# An antibody Fv against a PTS EIIA domain

The target is a PTS EIIA type-2 domain-containing protein from Lactiplantibacillus, of a family associated with bacterial sugar uptake. Its binding site spans loops and neighbouring helices, mixing exposed hydrophobic side chains with many charged ones. All structures and changes in binding described here come from computation, not measurement.

Target sequence: MKSKIMKLVLWDSVVTTKKALFDQVATLLQENGVIESPKQAIKLWQQREKMGSTMIDQLLAAPHAQGRSIKRNTVVLVHTCKPIQQWDEHDDAQNFIFCCIQKDISKLDADTITRTLKLAISDNSQHAFQQNAKSQIIKTLDF

Starting antibody: VH: EVQLQQSGAELVKPGASVKLSCTASGFPDTFSIMHWVKQRPEQGLEWIGRIFTEIMYMKYDPKFQGKATITADTSSNTAYLQLSSLTSEDTAVYYCARELGMLYWGQGTTLTVSS VL: DIVLTQSQKFMSTSVGDRVSVTCKASQNVNNMLAWYQQKPGQSPKALIYSATRRYSGVPDRFTGSGSGTDFTLTISNVQSEDLAEYFCQQRNTYVPTFGGGTKLEIK

A model of the two together, with the target as the first chain:
């Protein structure tokens, strides 16, 4: 069966702060019908970030949130032109896998998100991220 | 107040296996990333591998493939390092380190492999 | 593997001095270089990440510099509690690697 996850890409973002990136991604999600307002996603991400680091590899973070306000399971691949410093107060991030998860996510969609994260922290992806190789990353993560 | 408490020193014979533990306490959350590092006086610090518990994914230095097995029990906030087919080259202090940047370190566990 | 060479195994200095610990990478590691302090009988403590950024709580007398292959940890106004071994670590590759260490003695 095919996953119904929406996949979005935001490449070469010029923002330099966590707040600005949350605003930008949340706006993208609203424009795609995933949420009704940016505040919905930002609140959920902020709550998750307070619970601990979302860094998953060097310069790579996976901000994620789950809630009833999420209309569709969505993964957003993001690259910023410059690292966002101290994303978790300890590490910088420049590449992101934003996950927006419905409260009642199916096993198929959950497994697809898990597979995407495993691929994102693989040796091939690490090389591709270091080279800023957009096309290779999109191909590897099946975006 | 945050602490990584490692299991006690081990003295074992060549050919045996050992399982070392690292328990996190005082943190507001369960760890998502735990590393294991080997330290010997003449060879310095060597990264063994890490576990990412949210998806149970392990990365290893190829030199430790088959030697080391990293596991975790998130319900007890504990990570484990199992070392097999022990030789004198495995005599070392083993550290766990929490978070991607290895910010929080345990006190170390001394493993001595002696015939 | 990326080899990190700390050419000085031992260094001796006095309280109040300025000392520099060097680290040379066998190939480009960009700015993905960290520094650790290990006091006698203790586990390593993180000082610097991304070549130049101090972790919270690290005194500002510890300064990291460099990029690419040549990196330096500078300790200004050395204090007696700075007696330790200092290690660099690169995080640019799949397997992070450490330098061999530099033991700093305080006269």
């Amino acid at each position: 069966m095919k996953s119904k996850i929406m996949k979005l890409v935001l490449w070469d973002s010029v923002v330099t702060t966590k707040k600005a990136l949350f605003d930008q991604v949340a706006t993208l999600l609203q424009e795609n019908g995933v949420i009704e307002s940016p505040k919905q996603a930002i609140k959920l991400w902020q709550q998750r970030e307070k619970m601990g680091s979302t860094m998953i590899d060097q310069l790579l973070a996976a901000p994620h949130a789950q809630g009833r306000s999420i209309k569709r399971n969505t993964v957003v691949l993001v690259h910023t032109c410059k690292p966002i410093q101290q994303w978790d107060e300890h590490d910088d991030a420049q590449n992101f896998i934003f996950c927006c998860i419905q409260k009642d996510i199916s096993k198929l969609d959950a497994d697809t998100i898990t597979r995407t994260l495993k691929l994102a922290i693989s040796d091939n992806s690490q090389h591709a991220f270091q080279q800023n190789a957009k096309s290779q990353i999109i191909k590897t993560l099946d975006f | 107040e945050v602490q990584l408490q490692q299991s006690g020193a081990e003295l074992v014979k060549p050919g045996a296996s050992v399982k070392l533990s690292c328990t996190a306490s005082g943190f507001p959350d369960t760890f998502s990333i735990m590393h294991w590092v080997k330290q010997r006086p003449e060879q310095g610090l060597e990264w063994i591998g890490r576990i990412f518990t949210e998806i149970m994914y392990m990365k290893y230095d190829p030199k430790f493939q088959g030697k080391a097995t990293i596991t975790a029990d998130t319900s007890s906030n504990t990570a484990y390092l199992q070392l097999s087919s022990l030789t004198s080259e495995d005599t070392a202090v083993y550290y766990c380190a929490r978070e991607l940047g290895m910010l929080y370190w345990g006190q170390g566990t001394t493993l001595t492999v002696s015939s | 593997d990326i080899v990190l060479t700390q050419s000085q195994k031992f260094m001796s200095t006095s309280v109040g001095d300025r000392v520099s610990v060097t680290c040379k990478a066998s190939q480009n590691v960009n700015n993905m270089l960290a520094w650790y302090q290990q006091k006698p009988g203790q586990s390593p403590k993180a000082l610097i990440y991304s070549a130049t950024r101090r972790y919270s709580g690290v005194p500002d007398r510890f300064t990291g510099s460099g990029s690419g292959t040549d990196f330096t940890l500078t300790i200004s106004n050395v204090q007696s509690e700075d007696l330790a071994e200092y290690f660099c670590q690169q995080r640019n590759t799949y397997v992070p690697t450490f330098g061999g260490g530099t033991k700093l003695e305080i006269k």

Numbering runs sequentially along each chain and follows no antibody convention. Antibody residues are marked heavy-chain or light-chain, and all others belong to the target.

At the start, heavy-chain CDR-H1 and CDR-H2 meet the loop around I56 and D57 and the helix bearing K118 and I121. Heavy-chain CDR-H3 reaches Q58 and the acidic loop around H90, while the light chain adds contacts to both and to the D123–Q130 helix. Each design is made from the best so far, called the working design, and compared with it.

## Heavy-chain Y57N

With heavy-chain Y57N in place, predicted binding falls. The CDR-H2 tyrosine lies against K118 and I121, whereas asparagine reaches only I121. Heavy-chain R50 also loses its salt bridge to D57, and packing around Q58 loosens. A small amide probably covers this helix less well than a ring does. The tyrosine stays.

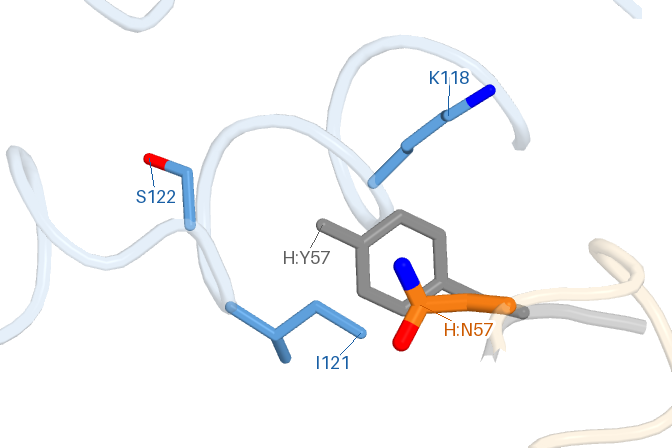
Heavy-chain Y57N beside K118, I121 and S122, with the old side chain gray, the new one orange and target residues blue. The close-ups each come from a single predicted structure, whose polar contacts are dashed; some don't hold up in repeat predictions, and the text doesn't count them.

## Heavy-chain Y57H and L103I, light-chain Y94S

Taken together, these three replacements leave predicted binding about where it was. Histidine keeps the I121 contact, isoleucine takes over the packing on H90, and serine trades packing on D123 for a hydrogen bond. The K118 contact and the bridge from heavy-chain R50 to D57 vanish again, so those losses need not be costly. The histidine ring, or a new salt bridge from heavy-chain K59 to D123, may compensate. None of the replacements is kept.

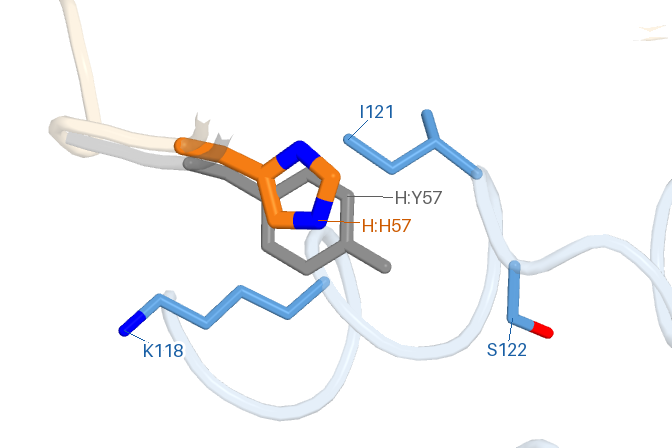
Heavy-chain Y57H with K118, I121 and S122.

## Heavy-chain E99P, light-chain S50D and R91A

What this variant does to predicted binding is reduce it sharply. No reliable complex emerges, so only the old contacts offer clues. Heavy-chain E99 sits near the like-charged D88, light-chain S50 grazes D92, and light-chain R91 rests on Q58. Proline could distort CDR-H3, aspartate could repel D92, and alanine could leave Q58 uncovered. These effects cannot be separated, and the set is dropped.

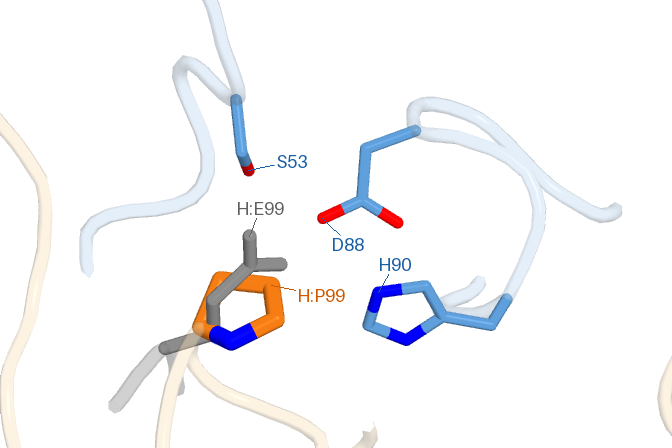
Heavy-chain E99P with S53, D88 and H90.

## Heavy-chain R50G

The computed outcome of heavy-chain R50G for engagement of the target is a large loss. The arginine hydrogen-bonds to the I56 backbone and pairs with D57, and with glycine the antibody finds no dependable pose. Since the salt bridge has already lapsed once without penalty, the backbone bond and the bulk of the side chain probably matter too. Arginine is retained.

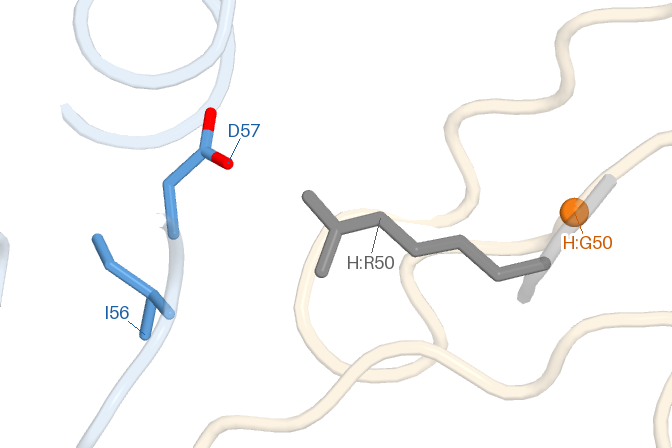
Heavy-chain R50G, laid onto the earlier design's pose, with I56 and D57.

## Heavy-chain E99Y

Per the model, heavy-chain E99Y probably leaves recognition of the target intact. Tyrosine removes the negative charge near D88 and packs against H90. Both changes look favorable, and the contacts do not explain why they bring no gain. The starting antibody remains the working design.

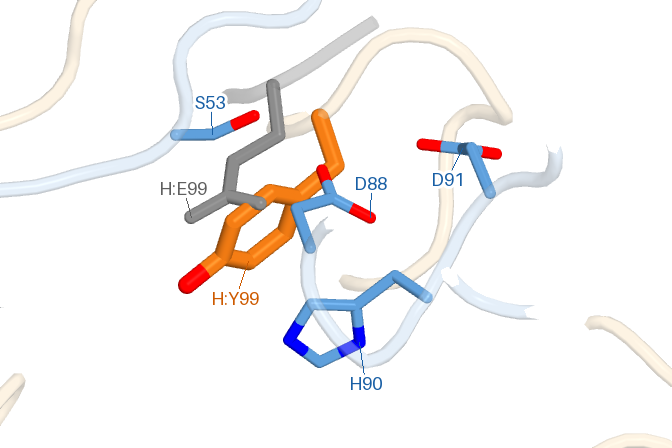
Heavy-chain E99Y with S53, D88, H90 and D91.

## Heavy-chain S32Y, G101S and L103I

With these three replacements in place, predicted binding rises. Their own contacts change little: tyrosine makes no steady contact where serine brushed S53, the new serine skims H90 and D91, and isoleucine meets H90 as leucine did.

More happens nearby. Heavy-chain T30 gains a backbone hydrogen bond with M51, heavy-chain L100 packs on D91, and heavy-chain Y104 reaches H90. The replacements may therefore help by settling CDR-H1 and CDR-H3 against the target, though none can be credited individually. All three enter the working design.

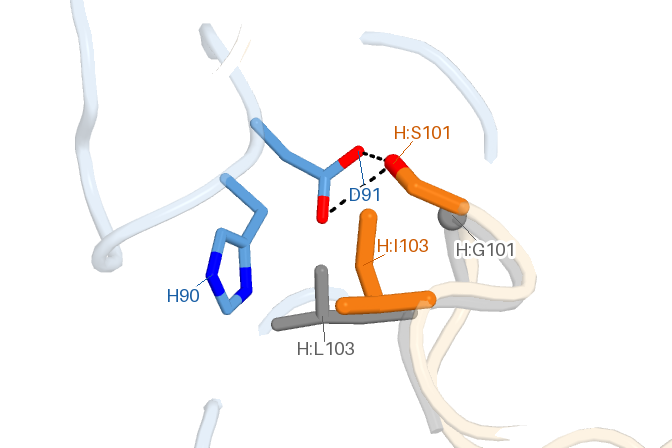
Heavy-chain L103I and G101S with H90 and D91.

## Heavy-chain E99G and S101G, light-chain N92G

For this set of glycines, predicted binding stays put. Heavy-chain position 99 gives up the hydrogen bond it now makes to H90, and heavy-chain position 101 loses its faint contacts. Light-chain position 92 still bonds to Q130, because that bond uses the antibody's backbone. Elsewhere, heavy-chain R50 loses its salt bridge, heavy-chain K59 its bond to I121, and heavy-chain Y104 its H90 contact, while light-chain Y49 packs on H90. The contacts do not show why so much loss is tolerated. The working design is unchanged.

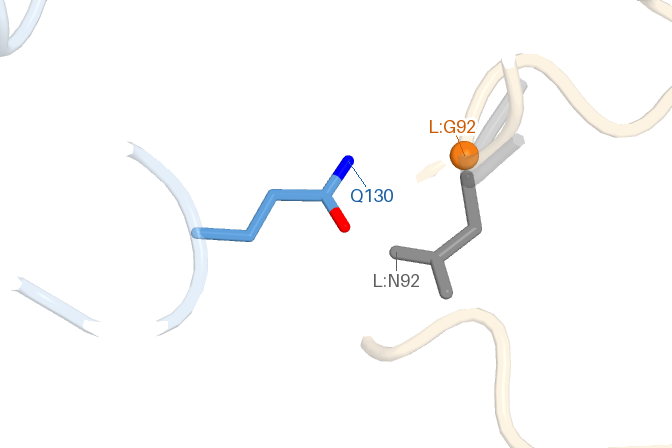
Light-chain N92G with Q130.

## Heavy-chain I33Y and F52I, light-chain R91H

Relative to the working design, this variant greatly reduces predicted binding. Heavy-chain I33 and F52 both pack on I56; afterwards the tyrosine still does, but the new isoleucine only brushes it. Histidine keeps the packing on Q58 and adds a hydrogen bond. However, CDR-H1 loses contacts with M51 and G52, and heavy-chain E99 loses its bond to H90. Rearranging the bulk around I56 may displace the loops, or histidine may be a poor substitute for arginine. All three are discarded.

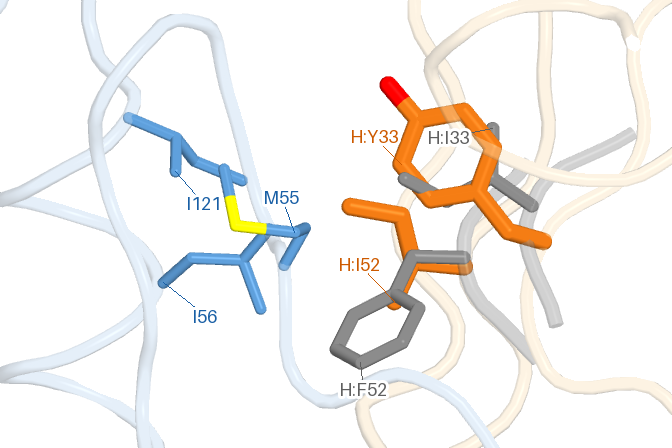
Heavy-chain I33Y and F52I with M55, I56 and I121.

## Heavy-chain D29E and E99D, light-chain Y49F

The predicted outcome of these conservative replacements is essentially no change. The longer glutamate reaches M51 as well as G52, while the shorter aspartate no longer hydrogen-bonds to H90. Phenylalanine, like the tyrosine before it, only skirts the target. Small gains and losses may cancel, and nothing is carried forward.

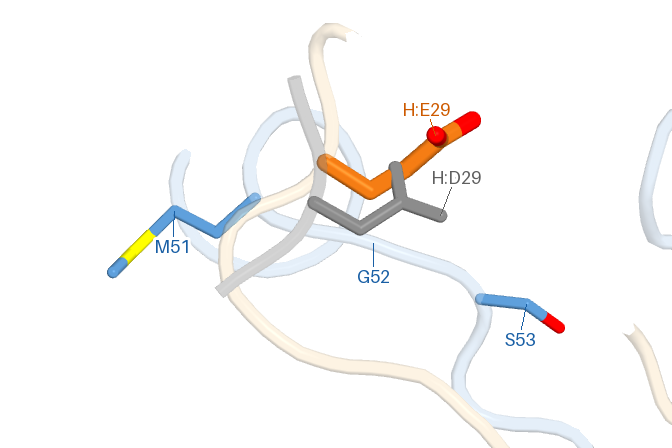
Heavy-chain D29E with M51, G52 and S53.

## Heavy-chain T30N, F31I and S101D

Per the model, this combination probably impairs recognition of the target. Asparagine loses the threonine's packing and backbone bond with M51, and isoleucine keeps only a glancing contact with R48. Aspartate packs on H90 but brings a negative charge close to D91, and heavy-chain E99 loses its bond to H90. Charge repulsion and a looser CDR-H1 are both plausible causes. The set is rejected.

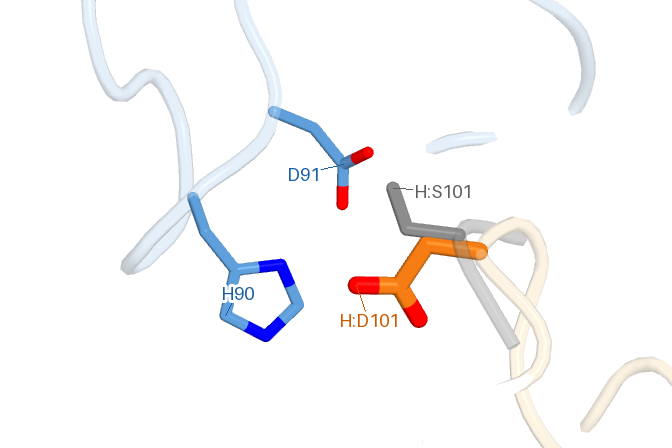
Heavy-chain S101D with H90 and D91.

## Heavy-chain F52N

With heavy-chain F52N in place, predicted binding rises. Phenylalanine packs on I56, whereas asparagine only grazes M55 and I56, so the contacts do not account for the gain. A small polar residue may suit the shape of CDR-H2 better. The result also suggests that losing the ring was not, by itself, the trouble in the design containing heavy-chain F52I. Asparagine joins the working design.

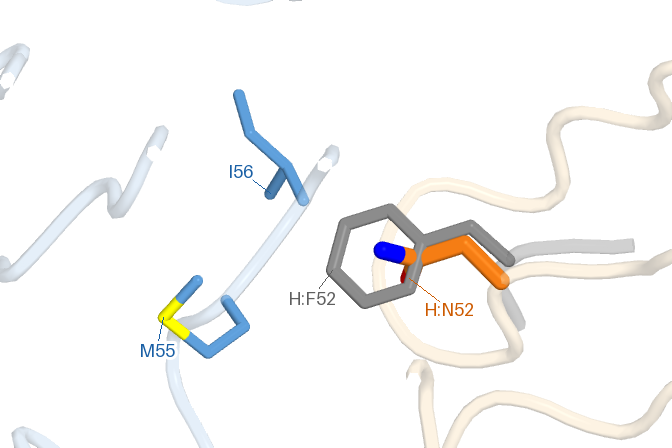
Heavy-chain F52N with M55 and I56.

## Heavy-chain F31K

With regard to heavy-chain F31K, predicted binding holds steady. The phenylalanine at this stage packs on M51 and shares a backbone hydrogen bond with it. Lysine loses both and places a positive charge near R48. The lack of a penalty is unexplained, although a flexible lysine may be able to turn its charge toward solvent. Phenylalanine stays.

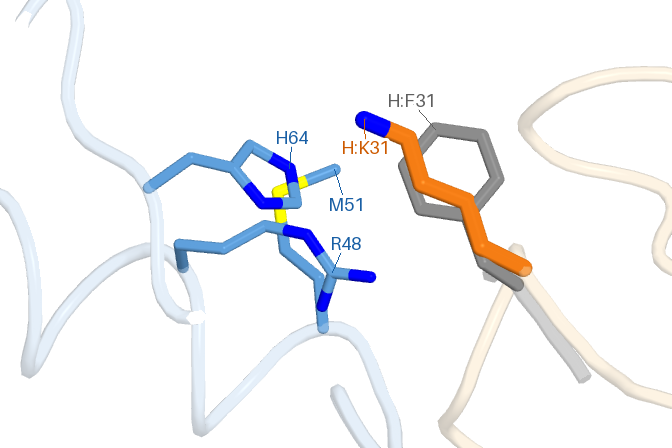
Heavy-chain F31K with R48, M51 and H64.

## Light-chain Y94S

What light-chain Y94S does to predicted binding, now tested alone, is essentially nothing. Tyrosine packs on D123 and makes a backbone hydrogen bond to Q126. Serine instead hydrogen-bonds to D123, and light-chain N92 gains a bond to Q130. This polar helix appears to accept either arrangement. The replacement is not adopted.

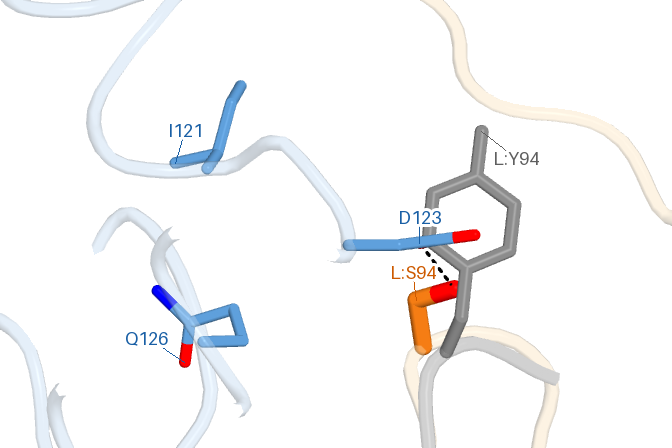
Light-chain Y94S with I121, D123 and Q126.

## Heavy-chain Y104F

The modelled outcome of heavy-chain Y104F for engagement of the target is a loss. Both rings pack on H90, and they differ only by a hydroxyl. Without it, heavy-chain E99 loses its bond to H90 and heavy-chain L100 its packing on D91, although contacts appear at M51 and L117. The hydroxyl may help position CDR-H3 against the acidic loop. Tyrosine is kept.

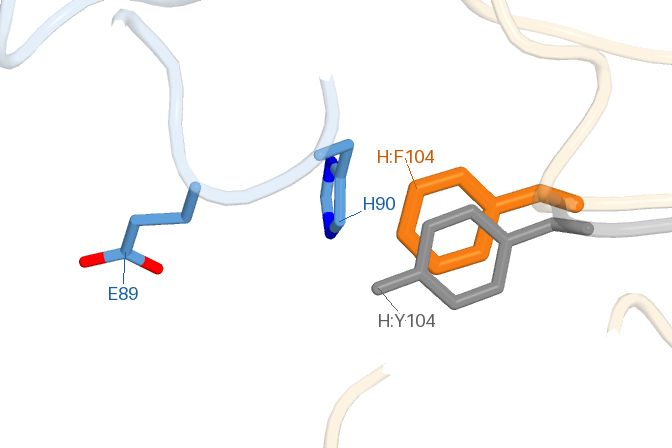
Heavy-chain Y104F with E89 and H90.

## Heavy-chain S101T and Y104R, light-chain R91D

Per the model, these replacements probably impair recognition severely. No trustworthy pose remains to show new contacts. The design adds a branch beside H90 and D91, removes the tyrosine that meets H90, and reverses the charge next to Q58. Like the other designs that replace light-chain R91, it fares very poorly, but companion replacements could be responsible each time. The working design stands.

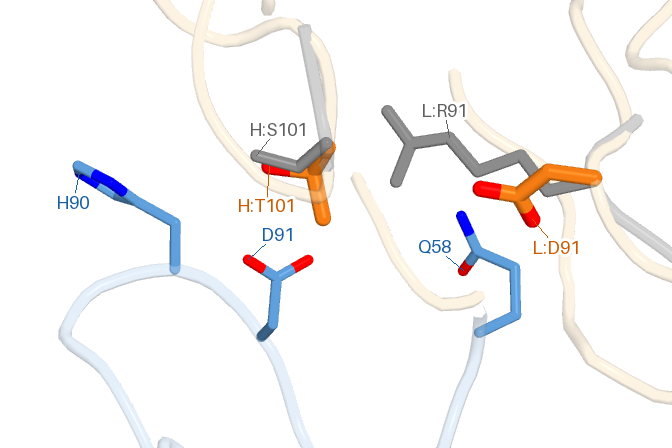
Light-chain R91D and heavy-chain S101T, laid onto the earlier design's pose, with Q58, H90 and D91.

## Heavy-chain D29I

With heavy-chain D29I in place, predicted binding rises. Aspartate touches G52, while isoleucine has no steady target contact. Heavy-chain T30 loses its backbone bond with M51, but heavy-chain F31 now packs on R48 and G52 and forms a backbone hydrogen bond with S53. The benefit is probably indirect, with a hydrophobic residue reshaping CDR-H1 in a way the similar-charged glutamate would not. The replacement is kept.

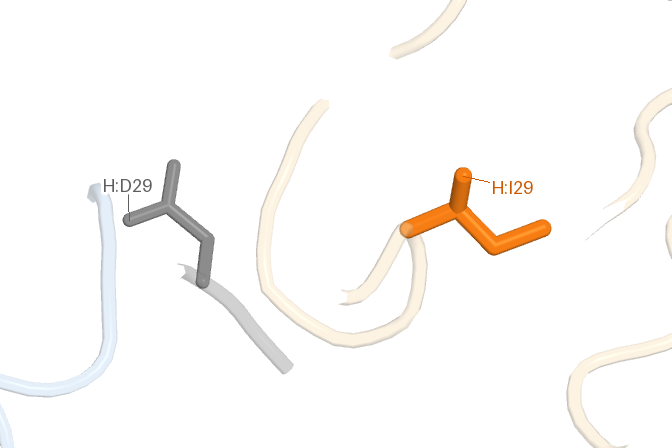
Heavy-chain D29I, with the old antibody laid onto the new pose and no target residue close enough to be drawn.

## The resulting antibody

The best design carries heavy-chain D29I, S32Y, F52N, G101S and L103I, with the light chain unchanged. It is predicted to bind far better than the start, through a confidently modelled interface. In this complex, heavy-chain Y32 packs on G52 and S53, and heavy-chain S101 hydrogen-bonds to D91 and the H90 backbone.

Final antibody: VH: EVQLQQSGAELVKPGASVKLSCTASGFPITFYIMHWVKQRPEQGLEWIGRINTEIMYMKYDPKFQGKATITADTSSNTAYLQLSSLTSEDTAVYYCARELSMIYWGQGTTLTVSS VL: DIVLTQSQKFMSTSVGDRVSVTCKASQNVNNMLAWYQQKPGQSPKALIYSATRRYSGVPDRFTGSGSGTDFTLTISNVQSEDLAEYFCQQRNTYVPTFGGGTKLEIK

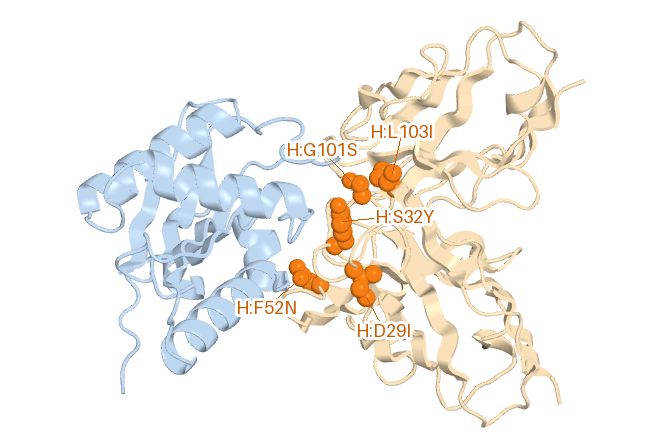
The whole final complex, with the target pale blue, the antibody pale orange and side chains that differ from the start as orange spheres.

## What this target wants

The predictions favor an antibody anchored on the I56–Q58 loop. Heavy-chain R50 has the clearest support, offering a long, basic hydrogen-bond donor to I56 and D57. Heavy-chain I33 and L100 supply aliphatic packing, and heavy-chain K59 adds another positive charge at D57. Light-chain R91 is best left against Q58, although it is never tested alone.

Around that anchor, the predictions favor tyrosine at heavy-chain 57 over K118 and I121, tyrosine at heavy-chain 104 near H90, asparagine at heavy-chain 52 and isoleucine at heavy-chain 29. Heavy-chain Y32, S101 and I103 are supported as a group. Heavy-chain positions 31 and 99 and light-chain position 94 allow some freedom.

The clearest things to avoid are stripping the side chain from heavy-chain R50, shrinking heavy-chain Y57 to an amide and removing the hydroxyl of heavy-chain Y104. On evidence from combined replacements only, the predictions also disfavor new acids beside D91 and D92, proline at heavy-chain 99 and added bulk at heavy-chain 33.